The target was the GAIN-B domain of human adhesion G-protein coupled receptor G4: MAFSIHSYEEGTDPEIFLGNVPVGGILASIYLPKSLTERIPLSNLQTILFNFFGQTSLFKTKNVTKALTTYVVSASISDDMFIQNLADPVVITLQHIGGNQNYGQVHCAFWDFENNNGLGGWNSSGCKVKETNVNYTICQCDHLTHFGVLMDLSRST

The starting binder was a nanobody: QLQLVESGGGLVQAGGSMRLSCAASRNIFPPGMGWHRQAPGKQRELVAKIVYDVTDYADSVKGRFTISRDNTKNTVYLQMNSLKVEDTAVYYCAARPPLEFERYWGQGTQVTVSS

The site lay mostly on β-strands of the target. Phe17, Ile26, Ala28, Tyr31, Val91, Tyr136 and Ile138 offered nonpolar surface, while Asp13, Glu15, Lys130 and Glu131 supplied charges. Residues are numbered sequentially along each chain, not by an antibody scheme. All structures and outcomes described here were computed, not measured.

## Phenylalanine 101 to arginine

In the binder's CDR3, Phe101 rested against target His6, Phe17, Val21 and Ile26. Its mutation to arginine was predicted to strengthen binding, and the mutant became the current lead. Arg101 kept only the contact with target Ile26, so the contacts did not explain the gain.

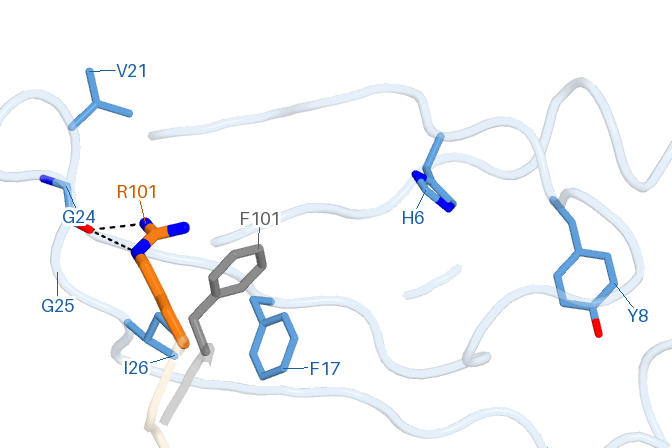
Phenylalanine 101 (gray) to arginine (orange), with target residues including His6, Phe17, Val21 and Ile26 in blue. These views use one predicted model apiece and draw its polar contacts as dashes; some don't hold up in repeat predictions, and the text doesn't count them.

## Glycine 32 to tyrosine

Gly32 in CDR1 had no lasting contact with the target. With tyrosine there, computed binding hardly moved, and the lead was retained. Tyr32 found no steady partner either, although the binder shifted, bringing its Phe29 onto target Lys130 and Ile138 and breaking the salt bridges of its Lys49.

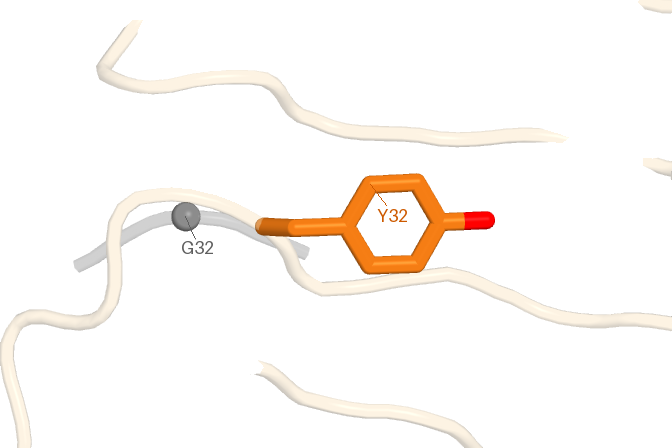
Glycine 32 to tyrosine, with no target residue near enough to draw.

## Leucine 99 to phenylalanine

Leu99 in CDR3 sat among target Ile26, Ala28, Thr93, Gln95 and Tyr136. Phenylalanine left predicted affinity about level and was not adopted. The ring met the same residues plus Leu27, suggesting that this patch accepted either hydrophobic side chain without rewarding bulk.

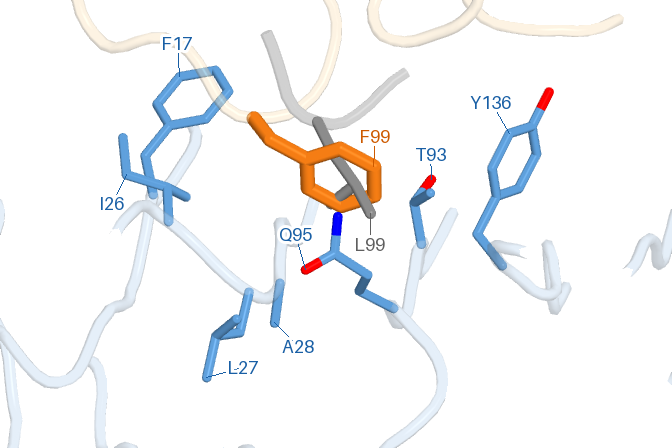
Leucine 99 to phenylalanine, with target Ile26, Leu27, Ala28, Thr93, Gln95 and Tyr136.

## Glutamate 100 to aspartate

Glu100 in CDR3 only grazed target Phe17 and Ile26. Shortening it to aspartate was expected to hurt, so glutamate stayed. The binder took a different pose, in which Asp100 brushed target Ser4 and His6. Such light contacts explained little; the shorter side chain may have altered the loop's shape.

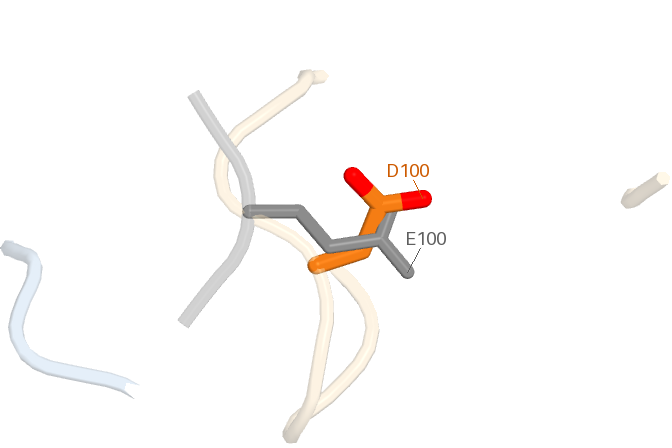
Glutamate 100 to aspartate, with the earlier binder overlaid on the new pose and no target residue in range.

## Mutations at 29, 32, 102 and 103

This mutant combined phenylalanine 29 to tyrosine and glycine 32 to serine in CDR1 with glutamate 102 to aspartate and arginine 103 to tyrosine in CDR3. Only Arg103 had held a steady contact, a salt bridge to target Asp13. Computed binding was much the same, and the lead stood. Tyr103 hydrogen-bonded to that aspartate, and binder Tyr29 reached target Glu131, perhaps balancing the contacts lost by binder Lys49 and Tyr52.

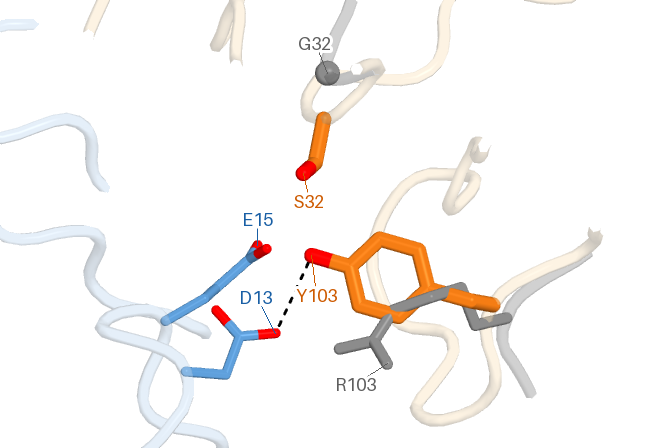
Arginine 103 to tyrosine and glycine 32 to serine, with target Asp13 and Glu15.

## Valine 54 to threonine

Val54 in CDR2 lay against target Asp88 and Pro89. Predicted affinity rose with threonine, which joined Arg101 in the current lead. Thr54 touched only target Asp88. A similarly sized but more polar side chain plausibly suited that carboxylate, though no new hydrogen bond appeared.

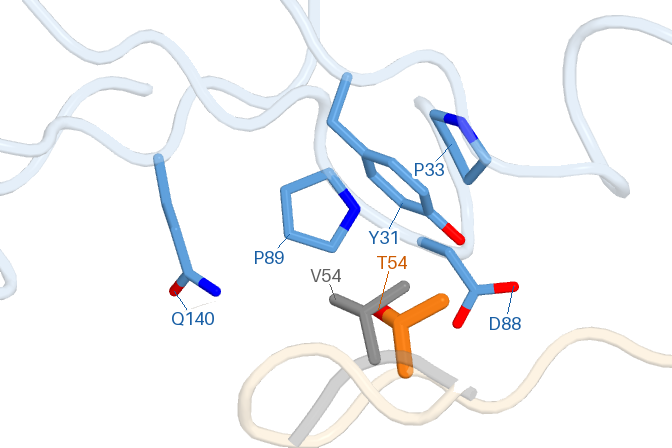
Valine 54 to threonine, with target Tyr31, Pro33, Asp88 and Pro89.

## Threonine 54 to aspartate

The binder's new Thr54, beside target Asp88, was next changed to aspartate. The mutant was less likely to bind, by the model, and was set aside. In a shifted pose, Asp54 hydrogen-bonded to target Tyr31 and the Lys34 backbone, but also lay near target Asp13 and Asp88. Repulsion between like charges probably outweighed the new bonds.

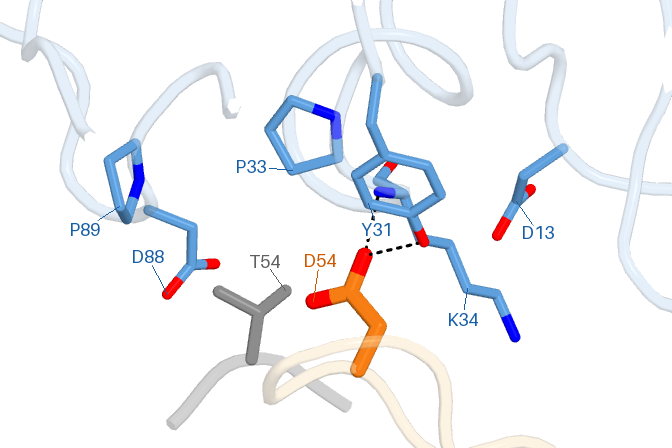
Threonine 54 to aspartate, with target Asp13, Tyr31, Lys34 and Asp88.

## Mutations at 29, 32, 54 and 55

Phenylalanine 29 to tyrosine and glycine 32 to tyrosine accompanied two CDR2 mutations, threonine 54 to aspartate and threonine 55 to isoleucine. Of the old residues, only Thr54 had a steady partner, target Asp88. Predicted affinity stayed about even, and nothing was carried forward. The binder shifted, placing its Tyr29 on target Lys130 and Ile138, while its Asp54 again neared target Asp88. The other mutations may have offset that repulsion.

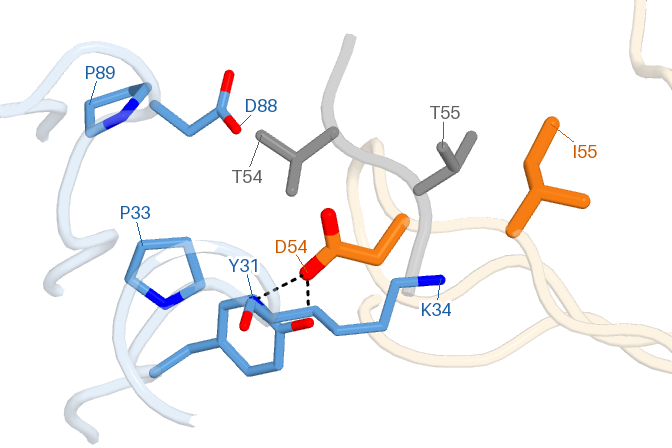
Threonine 54 to aspartate and threonine 55 to isoleucine, with target Tyr31, Lys34 and Asp88.

## Mutations at 28, 29, 54 and 103

Isoleucine 28 to threonine and phenylalanine 29 to tyrosine altered CDR1 residues without steady contacts. In the same mutant, threonine 54 to aspartate and arginine 103 to leucine replaced partners of target Asp88 and Asp13, respectively. Computed binding went down, and the lead was kept. In the shifted pose, Leu103 made no lasting contact and binder Asp54 sat near target Asp88. Both the lost salt bridge and the like charges could have contributed.

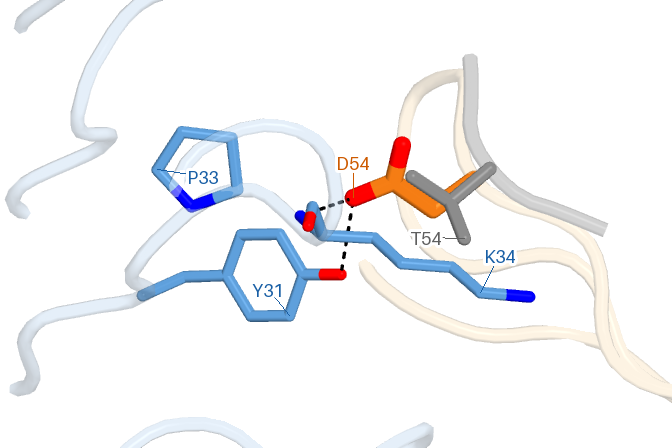
Threonine 54 to aspartate, with the earlier binder overlaid on the new pose beside target Tyr31, Pro33 and Lys34.

## Arginine 96 to valine

Arg96 in CDR3 formed salt bridges with target Asp13 and Glu15 and leaned on Phe17. Valine was predicted to weaken binding greatly and was rejected. The model could no longer place the binder with confidence. A short nonpolar side chain cannot pair with those acids, which suggested that the arginine had served as an anchor.

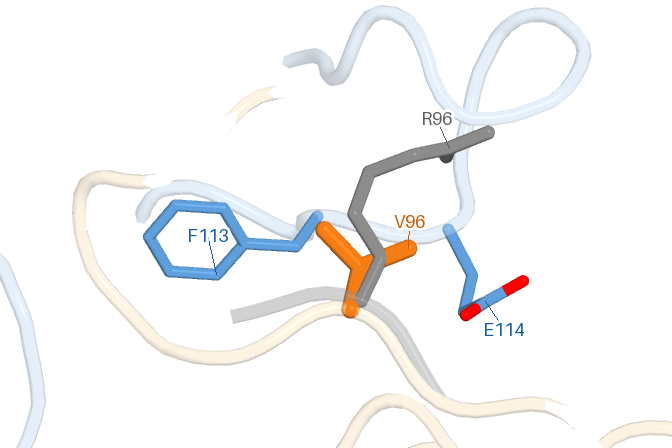
Arginine 96 to valine, with the earlier binder overlaid on the new pose beside target Phe113 and Glu114.

## Mutations at 28, 29, 32 and 54

Here isoleucine 28 to threonine, phenylalanine 29 to tyrosine and glycine 32 to tyrosine joined threonine 54 to aspartate. The CDR1 residues had lacked steady partners, while Thr54 touched target Asp88. The set was expected neither to help nor to hurt, and the lead remained. The pose shifted and binder Tyr32 met target Pro14, but binder Asp54 again paired its hydrogen bonds with a close approach to target Asp88. The CDR1 mutations together seemed to compensate for the aspartate.

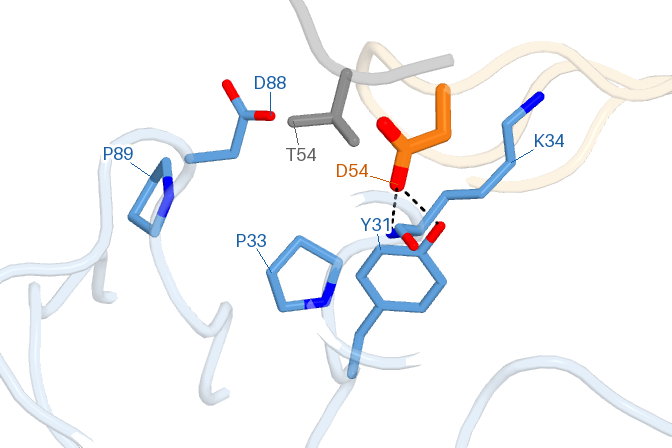
Threonine 54 to aspartate, with target Tyr31, Pro33, Lys34 and Asp88.

## Mutations at 29, 30, 32 and 55

Phenylalanine 29 to tyrosine, proline 30 to leucine, glycine 32 to tyrosine and threonine 55 to isoleucine all replaced binder residues without lasting contacts. Computed binding went up, and all four entered the current lead. Tyr29 lay across target Lys130, Glu131 and Ile138, whereas binder Tyr32 only brushed target Asp13 and the other two had no steady partner. The binder also shifted, letting its Tyr52 hydrogen-bond to target Glu15 and rest on Tyr31. This rearrangement may have supplied the gain, but no single mutation could be credited.

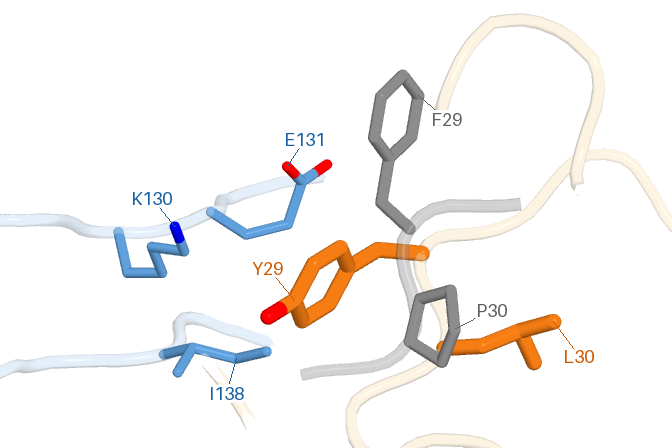
Phenylalanine 29 to tyrosine and proline 30 to leucine, with target Lys130, Glu131 and Ile138.

## Mutations at 52, 53, 98 and 99

In CDR2, tyrosine 52 to lysine replaced a ring touching target Glu15, Tyr31 and Val91, and aspartate 53 to glutamine replaced the partner of target Lys130 and Gln140. In CDR3, proline 98 to tyrosine and leucine 99 to threonine altered contacts with target Tyr136 and the patch around Ile26. Predicted affinity fell sharply, and the mutant was discarded. No reliable pose emerged. Lost charge pairing and disrupted packing were plausible causes but could not be separated.

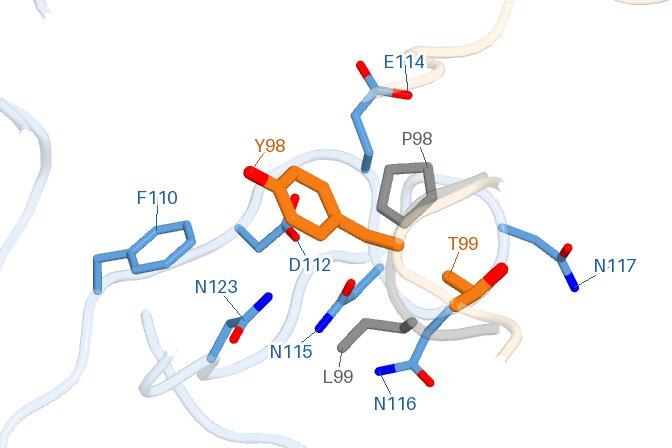
Leucine 99 to threonine and proline 98 to tyrosine, with the earlier binder overlaid on the new pose beside target Phe110, Asp112 and Glu114.

## Mutations at 51, 98, 100 and 101

Valine 51 to tryptophan in CDR2 came with proline 98 to tyrosine, glutamate 100 to isoleucine and arginine 101 to histidine. The first two positions had touched target Tyr31 and Tyr136, respectively; the glutamate grazed target Phe17, and the arginine met Phe17 and Ile26. By the model, this mutant was far less likely to bind, and the lead stood. Its placement was too uncertain to assign contacts. Tyr98 was shared with the preceding mutant, making bulk there a suspect, though it was never tested alone.

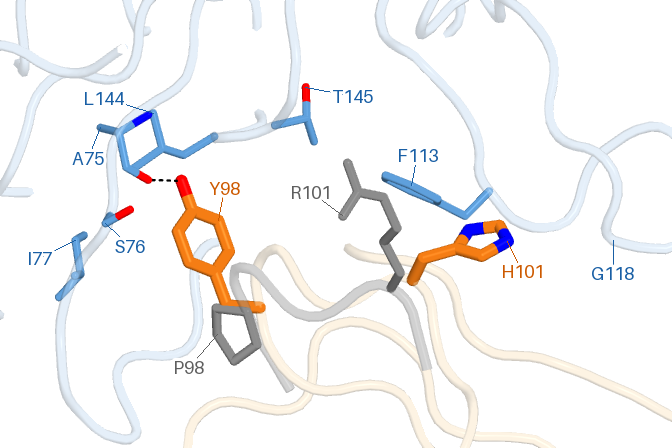
Proline 98 to tyrosine and arginine 101 to histidine, with the earlier binder overlaid on the new pose beside target Ile77, Phe113 and Leu144.

## Arginine 101 to lysine

The binder's Arg101 lay along target Phe17 and Ile26. Lysine made little difference to computed binding and was not taken up. It kept the Phe17 contact, as might be expected of another long, positively charged side chain.

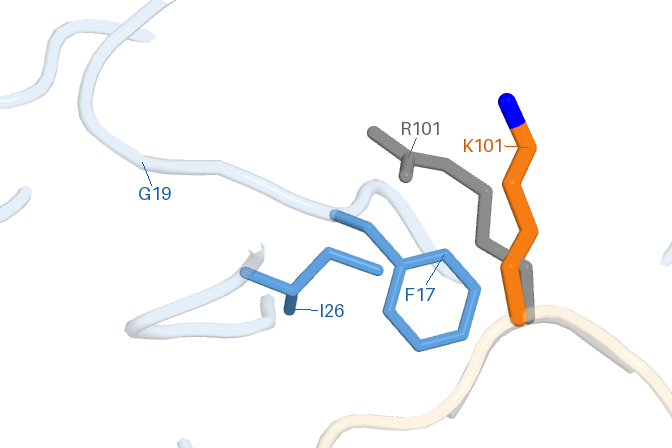
Arginine 101 to lysine, with target Phe17, Gly19 and Ile26.

## Arginine 101 to phenylalanine

The same arginine, against target Phe17 and Ile26, was returned to the original phenylalanine. Predicted affinity was essentially unchanged, so arginine stayed. The ring touched target Ile5, Ser7 and Phe17. Arginine's earlier advantage apparently depended on the surrounding sequence or pose, both of which had since changed.

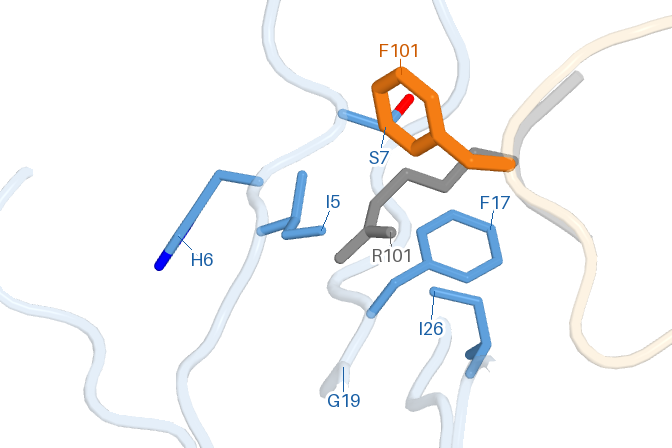
Arginine 101 to phenylalanine, with target Ile5, Ser7, Phe17 and Ile26.

## Aspartate 53 to threonine

Asp53 in CDR2 made a salt bridge to target Lys130 and a hydrogen bond to Gln140. With threonine, computed binding dropped steeply, and aspartate was retained. Thr53 held no steady contact, and binder Arg96 lost its bridge to target Asp13. The carboxylate probably helped fix the whole pose in a way that a neutral hydroxyl could not.

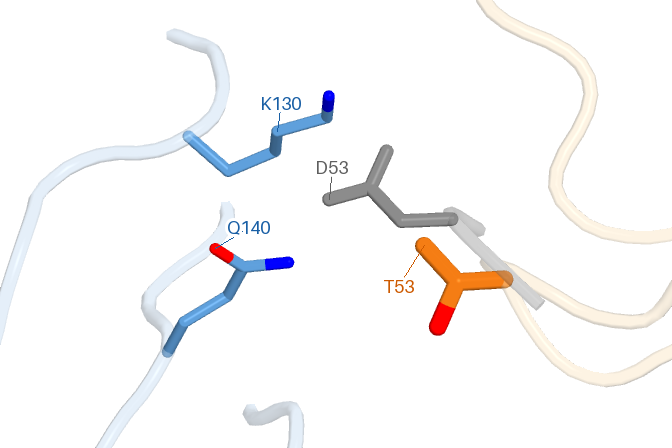
Aspartate 53 to threonine, with target Lys130 and Gln140.

## Tyrosine 29 to histidine

Tyr29 in CDR1 covered target Lys130, Glu131 and Ile138. Histidine was predicted to weaken binding and was not kept. It hydrogen-bonded to target Glu131 but no longer reached Lys130, and binder Arg96 lost its bridge to target Asp13. The larger ring's coverage seemed to matter more than the added bond.

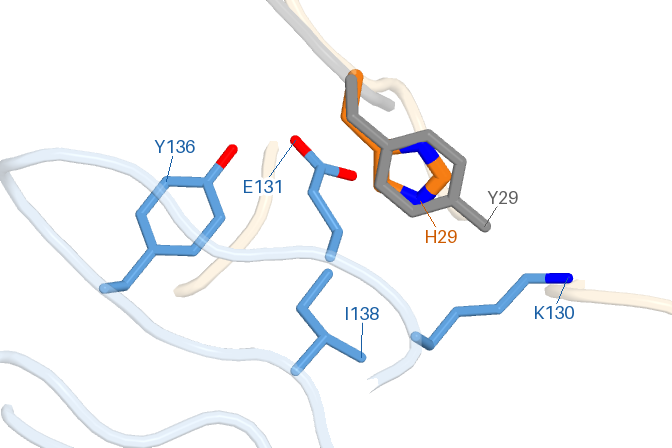
Tyrosine 29 to histidine, with target Lys130, Glu131, Tyr136 and Ile138.

## What the predictions favored

The best design carried phenylalanine 29 to tyrosine, proline 30 to leucine, glycine 32 to tyrosine, valine 54 to threonine, threonine 55 to isoleucine and phenylalanine 101 to arginine: QLQLVESGGGLVQAGGSMRLSCAASRNIYLPYMGWHRQAPGKQRELVAKIVYDTIDYADSVKGRFTISRDNTKNTVYLQMNSLKVEDTAVYYCAARPPLERERYWGQGTQVTVSS

Its predicted binding was far better than that of the starting nanobody, although its interface was modelled with only moderate confidence.

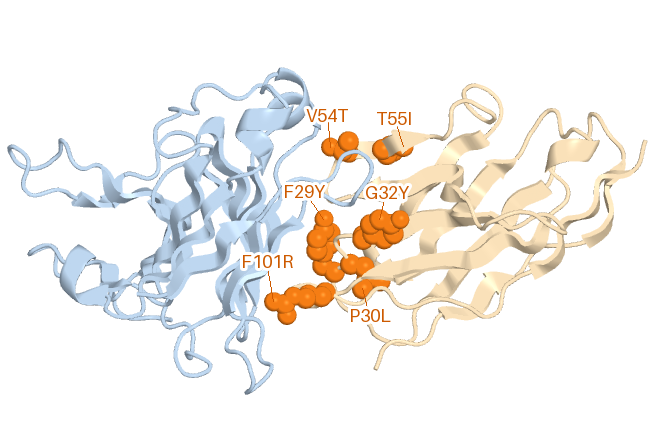
The final complex, with the target pale blue, the binder pale orange and side chains that differ from the start as orange spheres.

The predictions favored a binder with complementary charges: arginine at 96 for target Asp13 and Glu15, and aspartate at 53 for target Lys130 and Gln140. Around these, they favored tyrosine at 29 over target Lys130, Glu131 and Ile138, and leucine or phenylalanine at 99 on the target's Ile26 and Ala28. Binder Val51, Tyr52 and Pro98 completed the packing, though none was tested alone, and position 101 ultimately accepted arginine, lysine or phenylalanine.

At binder position 54, the model preferred neutral threonine to valine or aspartate. It disfavored removing either anchoring charge, shortening Glu100, shrinking Tyr29 to histidine, or replacing several central CDR2 and CDR3 residues at once.